Student: The target is a cyclic nucleotide-binding domain-containing protein from Bacteroidota.

Target sequence: MKNTIEKINSFGLDESLVPLLSSLLIKAEYPKGHVLIREGRNERSLYFLETGIARAFSNKEEKEVTFWFGKEGDVLLSLKSYFANEPGYESIELLEKAVVYQLSHQLLARLYDTNVQLANWGRKFAEYELILAEERHISRHFKTASERYDDFMIRFPGLINRVKLSHVASYLGISQVSLSRIRGERR

Starting minibinder: MSEEVRQAVREAIEGYYDSGGQSKDPFRRMVEIQKDFDPDEKRAFTEAAVELFDEVGAEHRRRKRQ

Here is the predicted structure of the unmutated complex.
Amino acid sequence: MKNTIEKINSFGLDESLVPLLSSLLIKAEYPKGHVLIREGRNERSLYFLETGIARAFSNKEEKEVTFWFGKEGDVLLSLKSYFANEPGYESIELLEKAVVYQLSHQLLARLYDTNVQLANWGRKFAEYELILAEERHISRHFKTASERYDDFMIRFPGLINRVKLSHVASYLGISQVSLSRIRGERR
Amino acid sequence: MSEEVRQAVREAIEGYYDSGGQSKDPFRRMVEIQKDFDPDEKRAFTEAAVELFDEVGAEHRRRKRQ
């Protein structure tokens, strides 16, 4: 649970409260290709990704679009389901054999009421997720494909060797041919 | 979950709502009860506990409206 505990601690939580929060986690293991969260479902849990990698994608018409990649230490959730209790628009697929720690939103929300430090931890987490979502949105509007590729390589060191290039191309909003050209130019 | 365990958790949840959400007692009891559970048992227990929170919460709200 090293990566999960590190993530929990990253928003500041009193040491006495970490065991309580951790005791509500449910460990699960899934094979490569497992769809943890399905588009159109109301999934209220969040999942700490302890080992493995994931992507978020959506099918629109005849086109599959990758929105996001997750690596060890990241949190997996359906934003609309978790925050608004509505069916989500994305699916989340595990791209390797993975270990996750599941946390019920319904229990966590009630736990927040018991202690302001826990509620503040939840608020800091939500604020961080909001910033990340906004940065991804802005990047697509203001950066070139080459700049987005360079950002991807910095943010996700080694990930390009662990995923299908077609998913990376989709994430960057370019063709696989363009991705191969950009990669070739950098060695 | 045994009936004794279910009743103990329910009583702790009643205390949670009576305290305006301040009591940690239901969470402390859940930790102790599930300490030796495997993941499938924890999942089933969590679902039952969520149902109890919802049920007791609805009863509490009804009492406040009367």
């Amino acid at each position: 649970m090293k990566n999960t505990i590190e993530k929990i601690n990253s928003f500041g939580l009193d040491e006495s409260l970490v065991p309580l929060l951790s005791s509500l986690l449910i460990k699960a293991e899934y094979p490569k290709g497992h769809v943890l969260i399905r588009e159109g479902r109301n999934e209220r849990s969040l999942y700490f990704l302890e080992t493995g990698i994931a992507r978020a994608f959506s099918n629109k018409e005849e086109k599959e679009v990758t929105f996001w990649f997750g690596k060890e230490g990241d949190v997996l959730l359906s934003l609309k389901s978790y925050f608004a209790n509505e069916p989500g628009y994305e699916s989340i697929e595990l791209l390797e054999k993975a270990v996750v720690y599941q946390l019920s939103h319904q229990l966590l929300a009630r736990l927040y009421d018991t202690n302001v430090q826990l509620a503040n931890w939840g608020r800091k987490f939500a604020e961080y997720e909001l910033i990340l979502a906004e940065e991804r949105h802005i990047s697509r509007h203001f950066k070139t494909a080459s700049e987005r590729y360079d950002d991807f390589m910095i943010r996700f060191p080694g990930l390009i060797n662990r995923v299908k290039l077609s998913h990376v191309a989709s994430y960057l909003g370019i063709s696989q041919v363009s991705l191969s050209r950009i990669r070739g130019e950098r060695r | 979950m045994s009936e004794e365990v279910r009743q103990a958790v329910r009583e702790a949840i009643e205390g949670y709502y009576d305290s305006g959400g301040q009591s940690k007692d239901p969470f402390r009891r859940m930790v102790e009860i599930q300490k030796d559970f495997d993941p499938d048992e924890k999942r089933a227990f969590t679902e039952a506990a969520v149902e109890l929170f919802d049920e007791v919460g609805a009863e509490h709200r009804r009492r406040k409206r009367q």

All structures and binding effects here are computed predictions, not measurements.

What does Gln34→Leu do in the binder?

Tutor: It brings a large predicted gain and becomes the current lead. On helix 2, Gln34 only grazes the target's Ser23, whereas leucine packs against both Ser23 and Leu24, probably suiting that partly nonpolar surface. The binder also shifts, and its Tyr16 trades hydrogen bonds with target Arg110 and Asp113 for ones with Thr114 and Asn115.

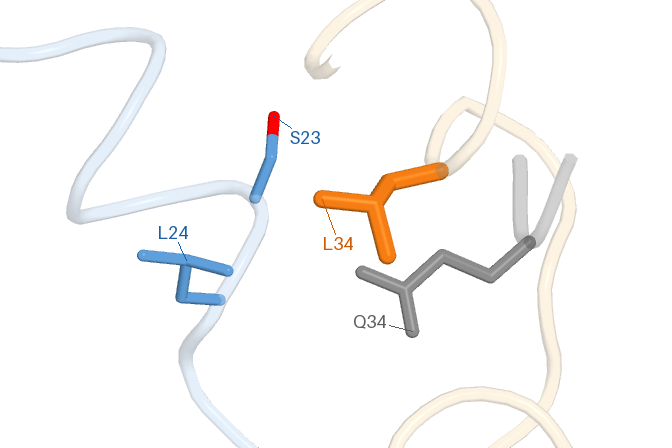
Gln34→Leu beside target Ser23 and Leu24, with the old side chain gray, the new one orange and target residues blue. Each close-up shows one of several predicted models, with close polar atoms joined by dashes; the description keeps to bonds found in a majority of the models.

Student: What about Lys24→Gln with Phe53→Leu?

Tutor: This mutant ranks worse. On helix 2, glutamine keeps the hydrogen bond to target Ser16 but, being uncharged, loses the salt bridge to Asp14. On helix 3, leucine retains target Arg110 but gives up Leu107 and Leu111. Either mutation could be responsible.

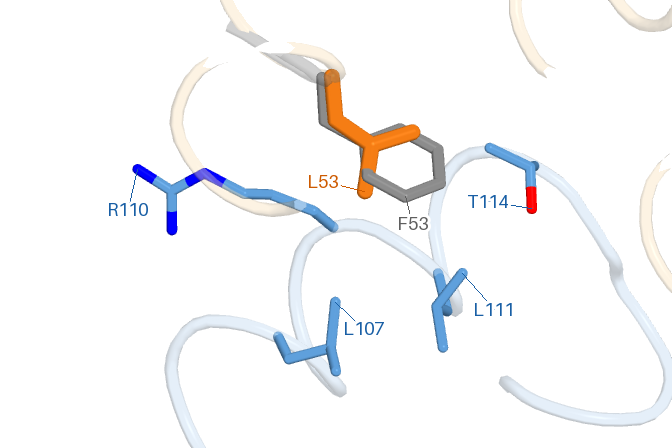
Phe53→Leu with target Leu107, Arg110, Leu111 and Thr114.

Student: And Tyr17→Phe with Val31→Ala?

Tutor: The modelled interface deteriorates sharply. Either ring at position 17, on helix 1, rests against target Thr114. Val31, on helix 2, covers target Pro19 and Leu20, while alanine reaches only Pro19. Lost hydrophobic packing is a plausible cause, though the missing tyrosine hydroxyl may matter too.

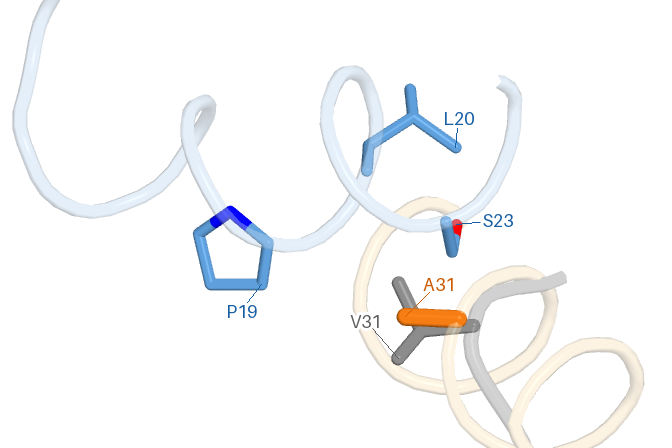
Val31→Ala near target Pro19, Leu20 and Ser23.

Student: How do Val9→Ile and Met30→Phe fare?

Tutor: Together they are predicted to boost binding, and both join the current lead. Position 9, on helix 1, has no consistent target contact either way, and both residues at 30 meet target Leu20. Binder Tyr16 even loses its hydrogen bonds to the target, so the contacts don't explain the gain.

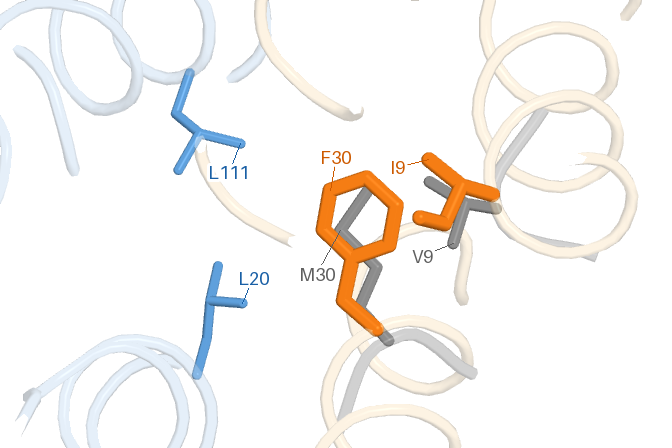
Met30→Phe and Val9→Ile, with target Leu20 and Leu111.

Student: What happens with Phe45→Tyr and Val50→Leu?

Tutor: There is a large predicted loss, and the binder can't be placed reliably. In the current lead, these helix 3 residues are both engaged: Phe45 with target Leu24, and Val50 with Gln106, Leu107 and Arg110. An added hydroxyl or extra bulk may fit poorly there.

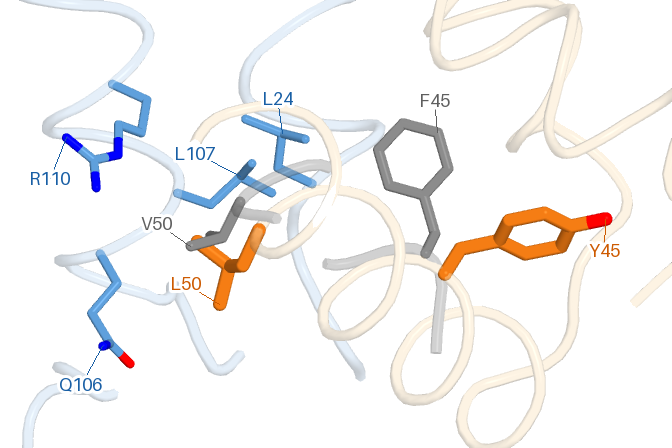
Phe45→Tyr and Val50→Leu with target Leu24, Gln106, Leu107 and Arg110.

Student: And Pro26→Met?

Tutor: The modelled interaction gets stronger, so this mutation is carried forward. Proline, early in helix 2, makes no lasting target contact, while the longer, flexible methionine reaches Thr114. The binder's Ser23 also gains packing with target Thr114 and a hydrogen bond to Asn115. Better coverage of this patch probably helps.

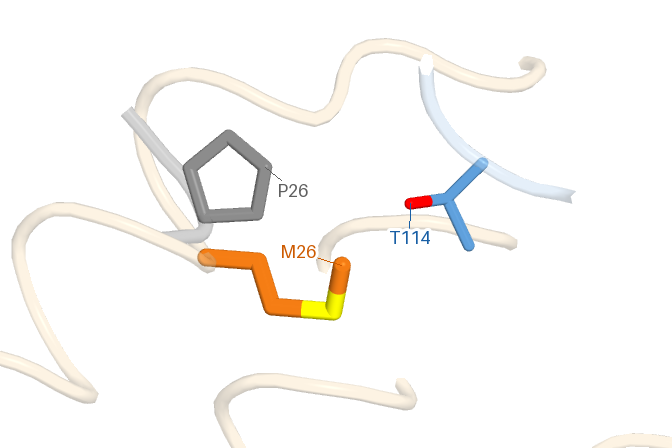
Pro26→Met beside target Thr114.

Student: What does Arg43→Lys change?

Tutor: The ranking holds about level, and arginine stays. Both long, positive side chains lean from helix 3 onto target Ile26, so their carbon stems may be what counts.

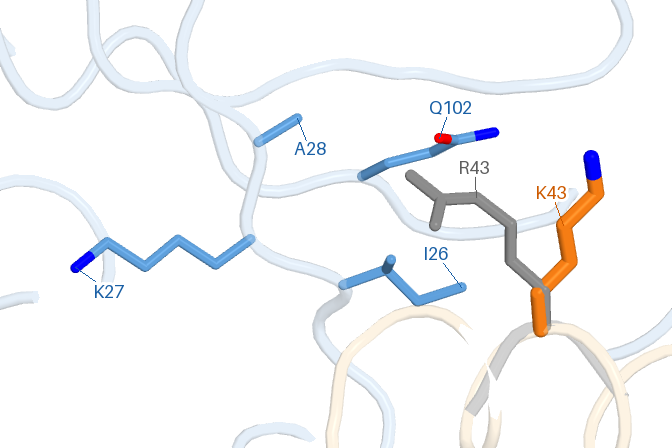
Arg43→Lys with target Ile26, Lys27, Ala28 and Gln102.

Student: What about Phe53→Leu alone?

Tutor: It ranks about the same and isn't adopted. Leucine loses target Leu107, Leu111 and Thr114 but keeps Arg110, against which binder Asp54 now packs. That points toward Lys24→Gln as the cause of the earlier pair's loss, although the current lead has changed since.

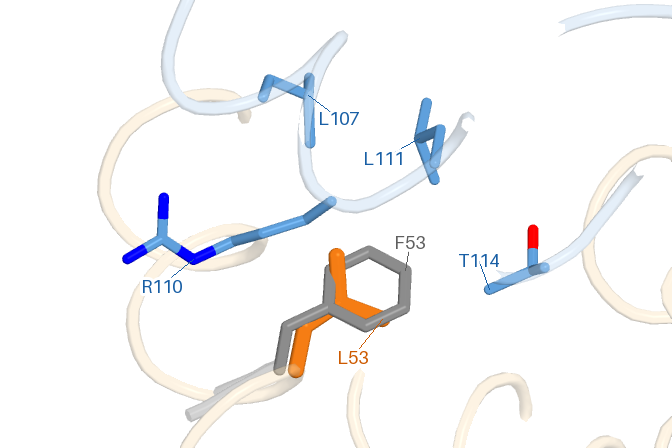
Phe53→Leu beside target Leu107, Arg110, Leu111 and Thr114.

Student: How does Leu34→Trp do?

Tutor: It is predicted to diminish binding. Tryptophan keeps target Ser23 and Leu24 and adds Leu107, but binder Phe45 loses its hold on Leu24. The bulky ring may disturb neighbouring packing, so extra contacts needn't mean a better fit.

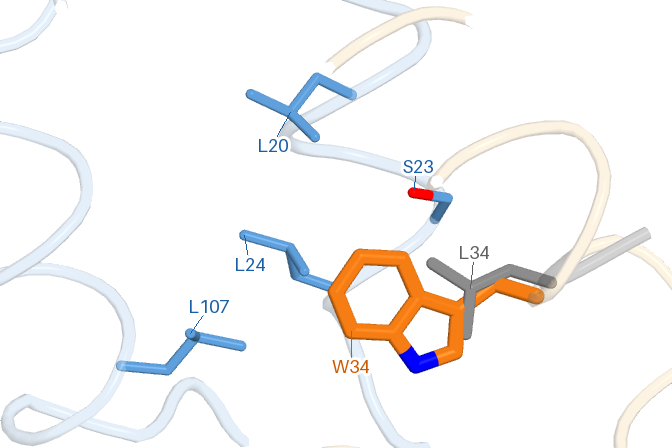
Leu34→Trp among target Leu20, Ser23, Leu24 and Leu107.

Student: And Phe30→Trp with Phe45→Asp?

Tutor: That mutant ranks far worse, with no trustworthy bound arrangement. The two phenylalanines had covered target Leu20 and Leu24, respectively. Burying a charge against leucine is usually costly, and tryptophan may crowd its site, but their effects can't be separated.

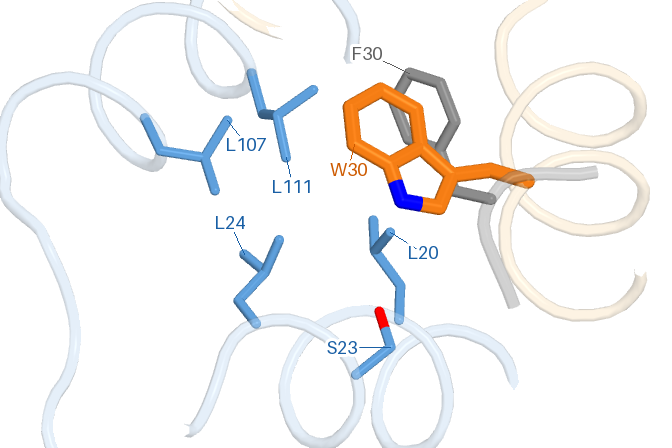
Phe30→Trp with target Leu20, Ser23, Leu24, Leu107 and Leu111.

Student: What comes of Met26→Tyr and Lys42→Val?

Tutor: The modelled interaction gets much weaker, and the binder docks differently. Lys42, on helix 3, had hydrogen-bonded to the backbone of target Ser23 and Leu25 while lying against Ile26. Valine's side chain can't make those bonds, and it ends up by target Arg110, Leu111 and Thr114. Binder residue 26 moves from target Thr114 to Ser23. Losing the lysine may remove an anchor, though tyrosine could contribute.

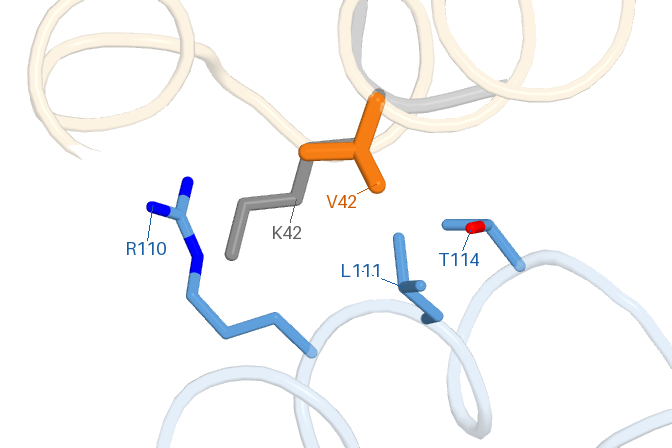
Lys42→Val by target Arg110, Leu111 and Thr114, with the old binder laid onto the new pose.

Student: And Pro39→Gln with Lys42→Tyr?

Tutor: The predicted loss is large. On helix 3, glutamine packs against target Ile26, which proline only brushed. Tyrosine contacts target Leu24 and Ile26, replacing lysine's backbone bonds with a bond to Leu24. Binder Phe30, Leu34 and Arg43 all lose some packing. This again fits an anchoring role for Lys42, without isolating it.

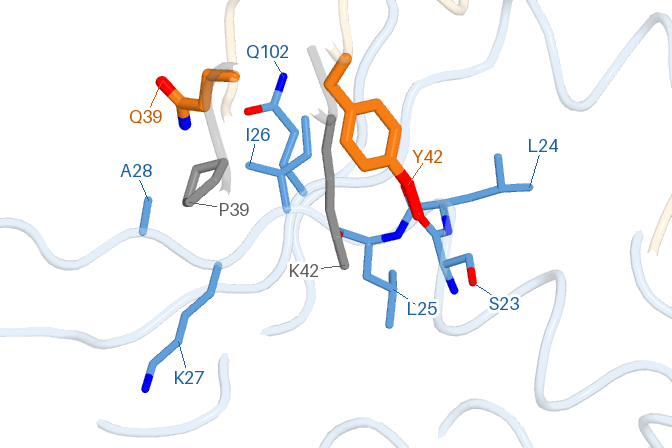
Pro39→Gln and Lys42→Tyr along target Ser23 to Ala28, with Gln102.

Student: What about Thr46→Tyr with Val50→Asp?

Tutor: The modelled interface deteriorates. On helix 3, tyrosine keeps threonine's contact with target Leu107 and adds Leu24, Ile26 and Ser104. Aspartate gains a hydrogen bond to target Gln106 and a salt bridge to Arg110, but leaves Leu107. The added contacts don't explain a loss; perhaps stripping water from aspartate costs more than they return.

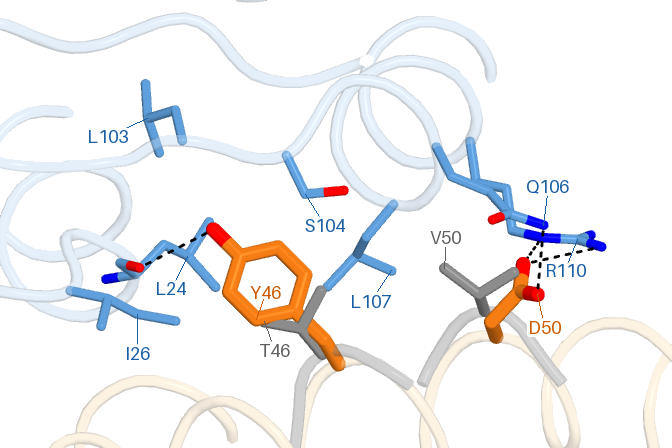
Thr46→Tyr and Val50→Asp with target Leu24, Ile26, Ser104, Gln106, Leu107 and Arg110.

Student: How about Val31→Ser and Pro39→Tyr?

Tutor: This pair ranks worse. Tyrosine settles against target Ile26 and Ala28, but the small, polar serine only skims Pro19 and Leu20, where valine packed. Both mutants that shrink Val31 fall behind, suggesting its nonpolar bulk matters, though each carries another mutation.

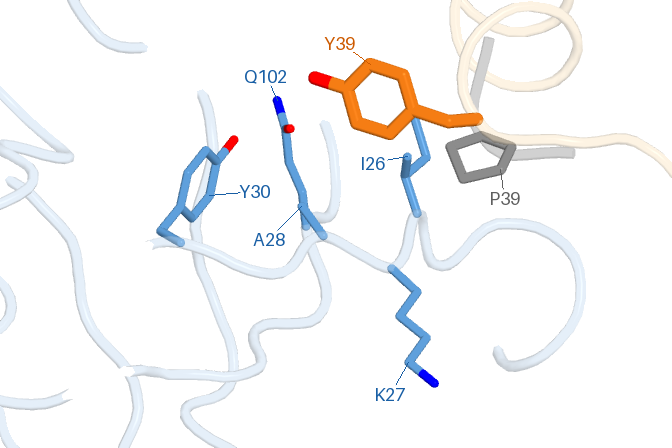
Pro39→Tyr near target Ile26, Lys27, Ala28, Tyr30 and Gln102.

Student: And Tyr16→Ile with Phe27→Leu?

Tutor: They are predicted to diminish binding. Isoleucine, on helix 1, still touches target Thr114. Leucine, on helix 2, keeps target Leu20 and Asn115 but misses Leu17. Binder Ser23 and Met26 also lose packing against Thr114, so one or both rings may help seat this region.

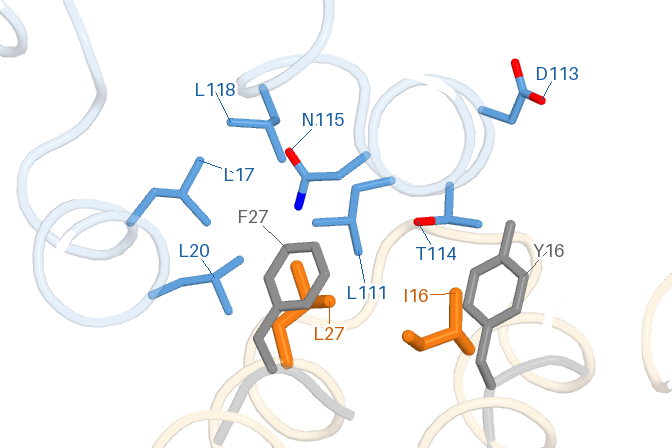
Tyr16→Ile and Phe27→Leu with target Leu17, Leu20, Thr114 and Asn115.

Student: What does Thr46→Asn do?

Tutor: Predicted binding is essentially unchanged, so threonine stays. Asparagine is only in glancing contact with target Leu107, but binder Phe45 and Ala49 now pack there, possibly compensating.

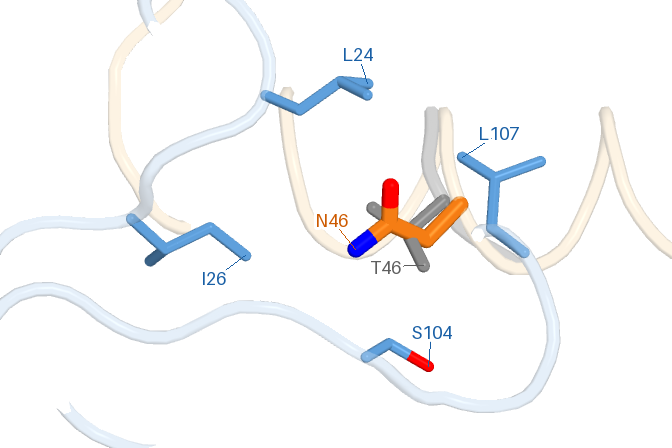
Thr46→Asn near target Leu24, Ile26, Ser104 and Leu107.

Student: And the binder's Ser23→Glu with Phe30→Met?

Tutor: The mutant roughly ties with the current lead, which stands. On helix 2, glutamate gives up target Thr114 but keeps a hydrogen bond to Asn115 and packs against it. Methionine scarcely reaches target Leu20, where phenylalanine rested. Both mutations may be neutral, or they may offset each other.

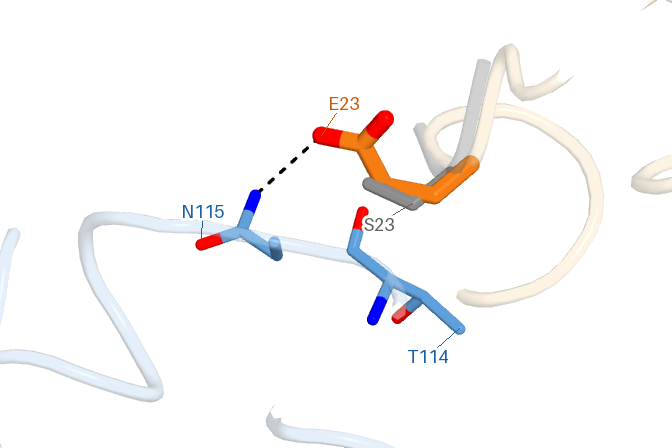
Binder Ser23→Glu beside target Thr114 and Asn115.

Student: Which design ranks best overall?

Tutor: The one carrying Val9→Ile, Pro26→Met, Met30→Phe and Gln34→Leu. It ranks far better than the start, and its interface is confidently predicted.

Final sequence: MSEEVRQAIREAIEGYYDSGGQSKDMFRRFVEILKDFDPDEKRAFTEAAVELFDEVGAEHRRRKRQ

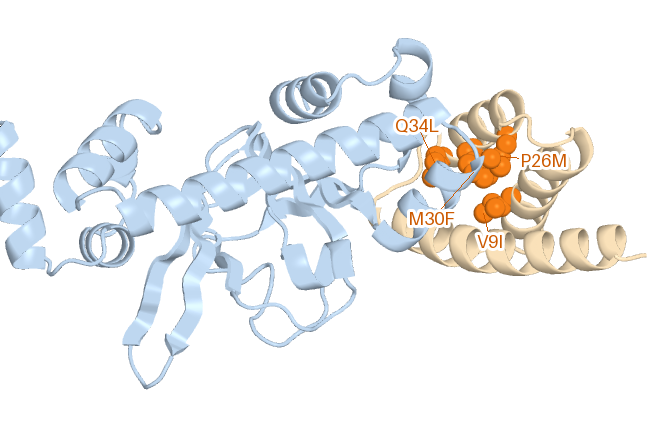
The whole final complex, with the target pale blue, the binder pale orange and side chains that differ from the start as orange spheres.

Student: What does this target want from a binder?

Tutor: The predictions favor well-sized nonpolar side chains on helices 2 and 3. The clearest cases are leucine at 34, against target Ser23 and Leu24, and methionine at 26, against Thr114. Paired mutations suggest, less firmly, keeping Phe27 and Val31 over target Leu20, Phe45 on Leu24, Val50 on Leu107 and Tyr16 by Thr114.

Around that core, they favor lysine at 42 for bonding to the target's backbone, and probably lysine at 24, while Asp54 supplies a salt bridge to target Arg110. Binder positions 43, 46 and 53 tolerate conservative replacements.

The predictions argue against glutamine or tryptophan at 34 and, more tentatively, against shrinking 31, adding polarity at 45, enlarging or charging 50, or replacing Lys42.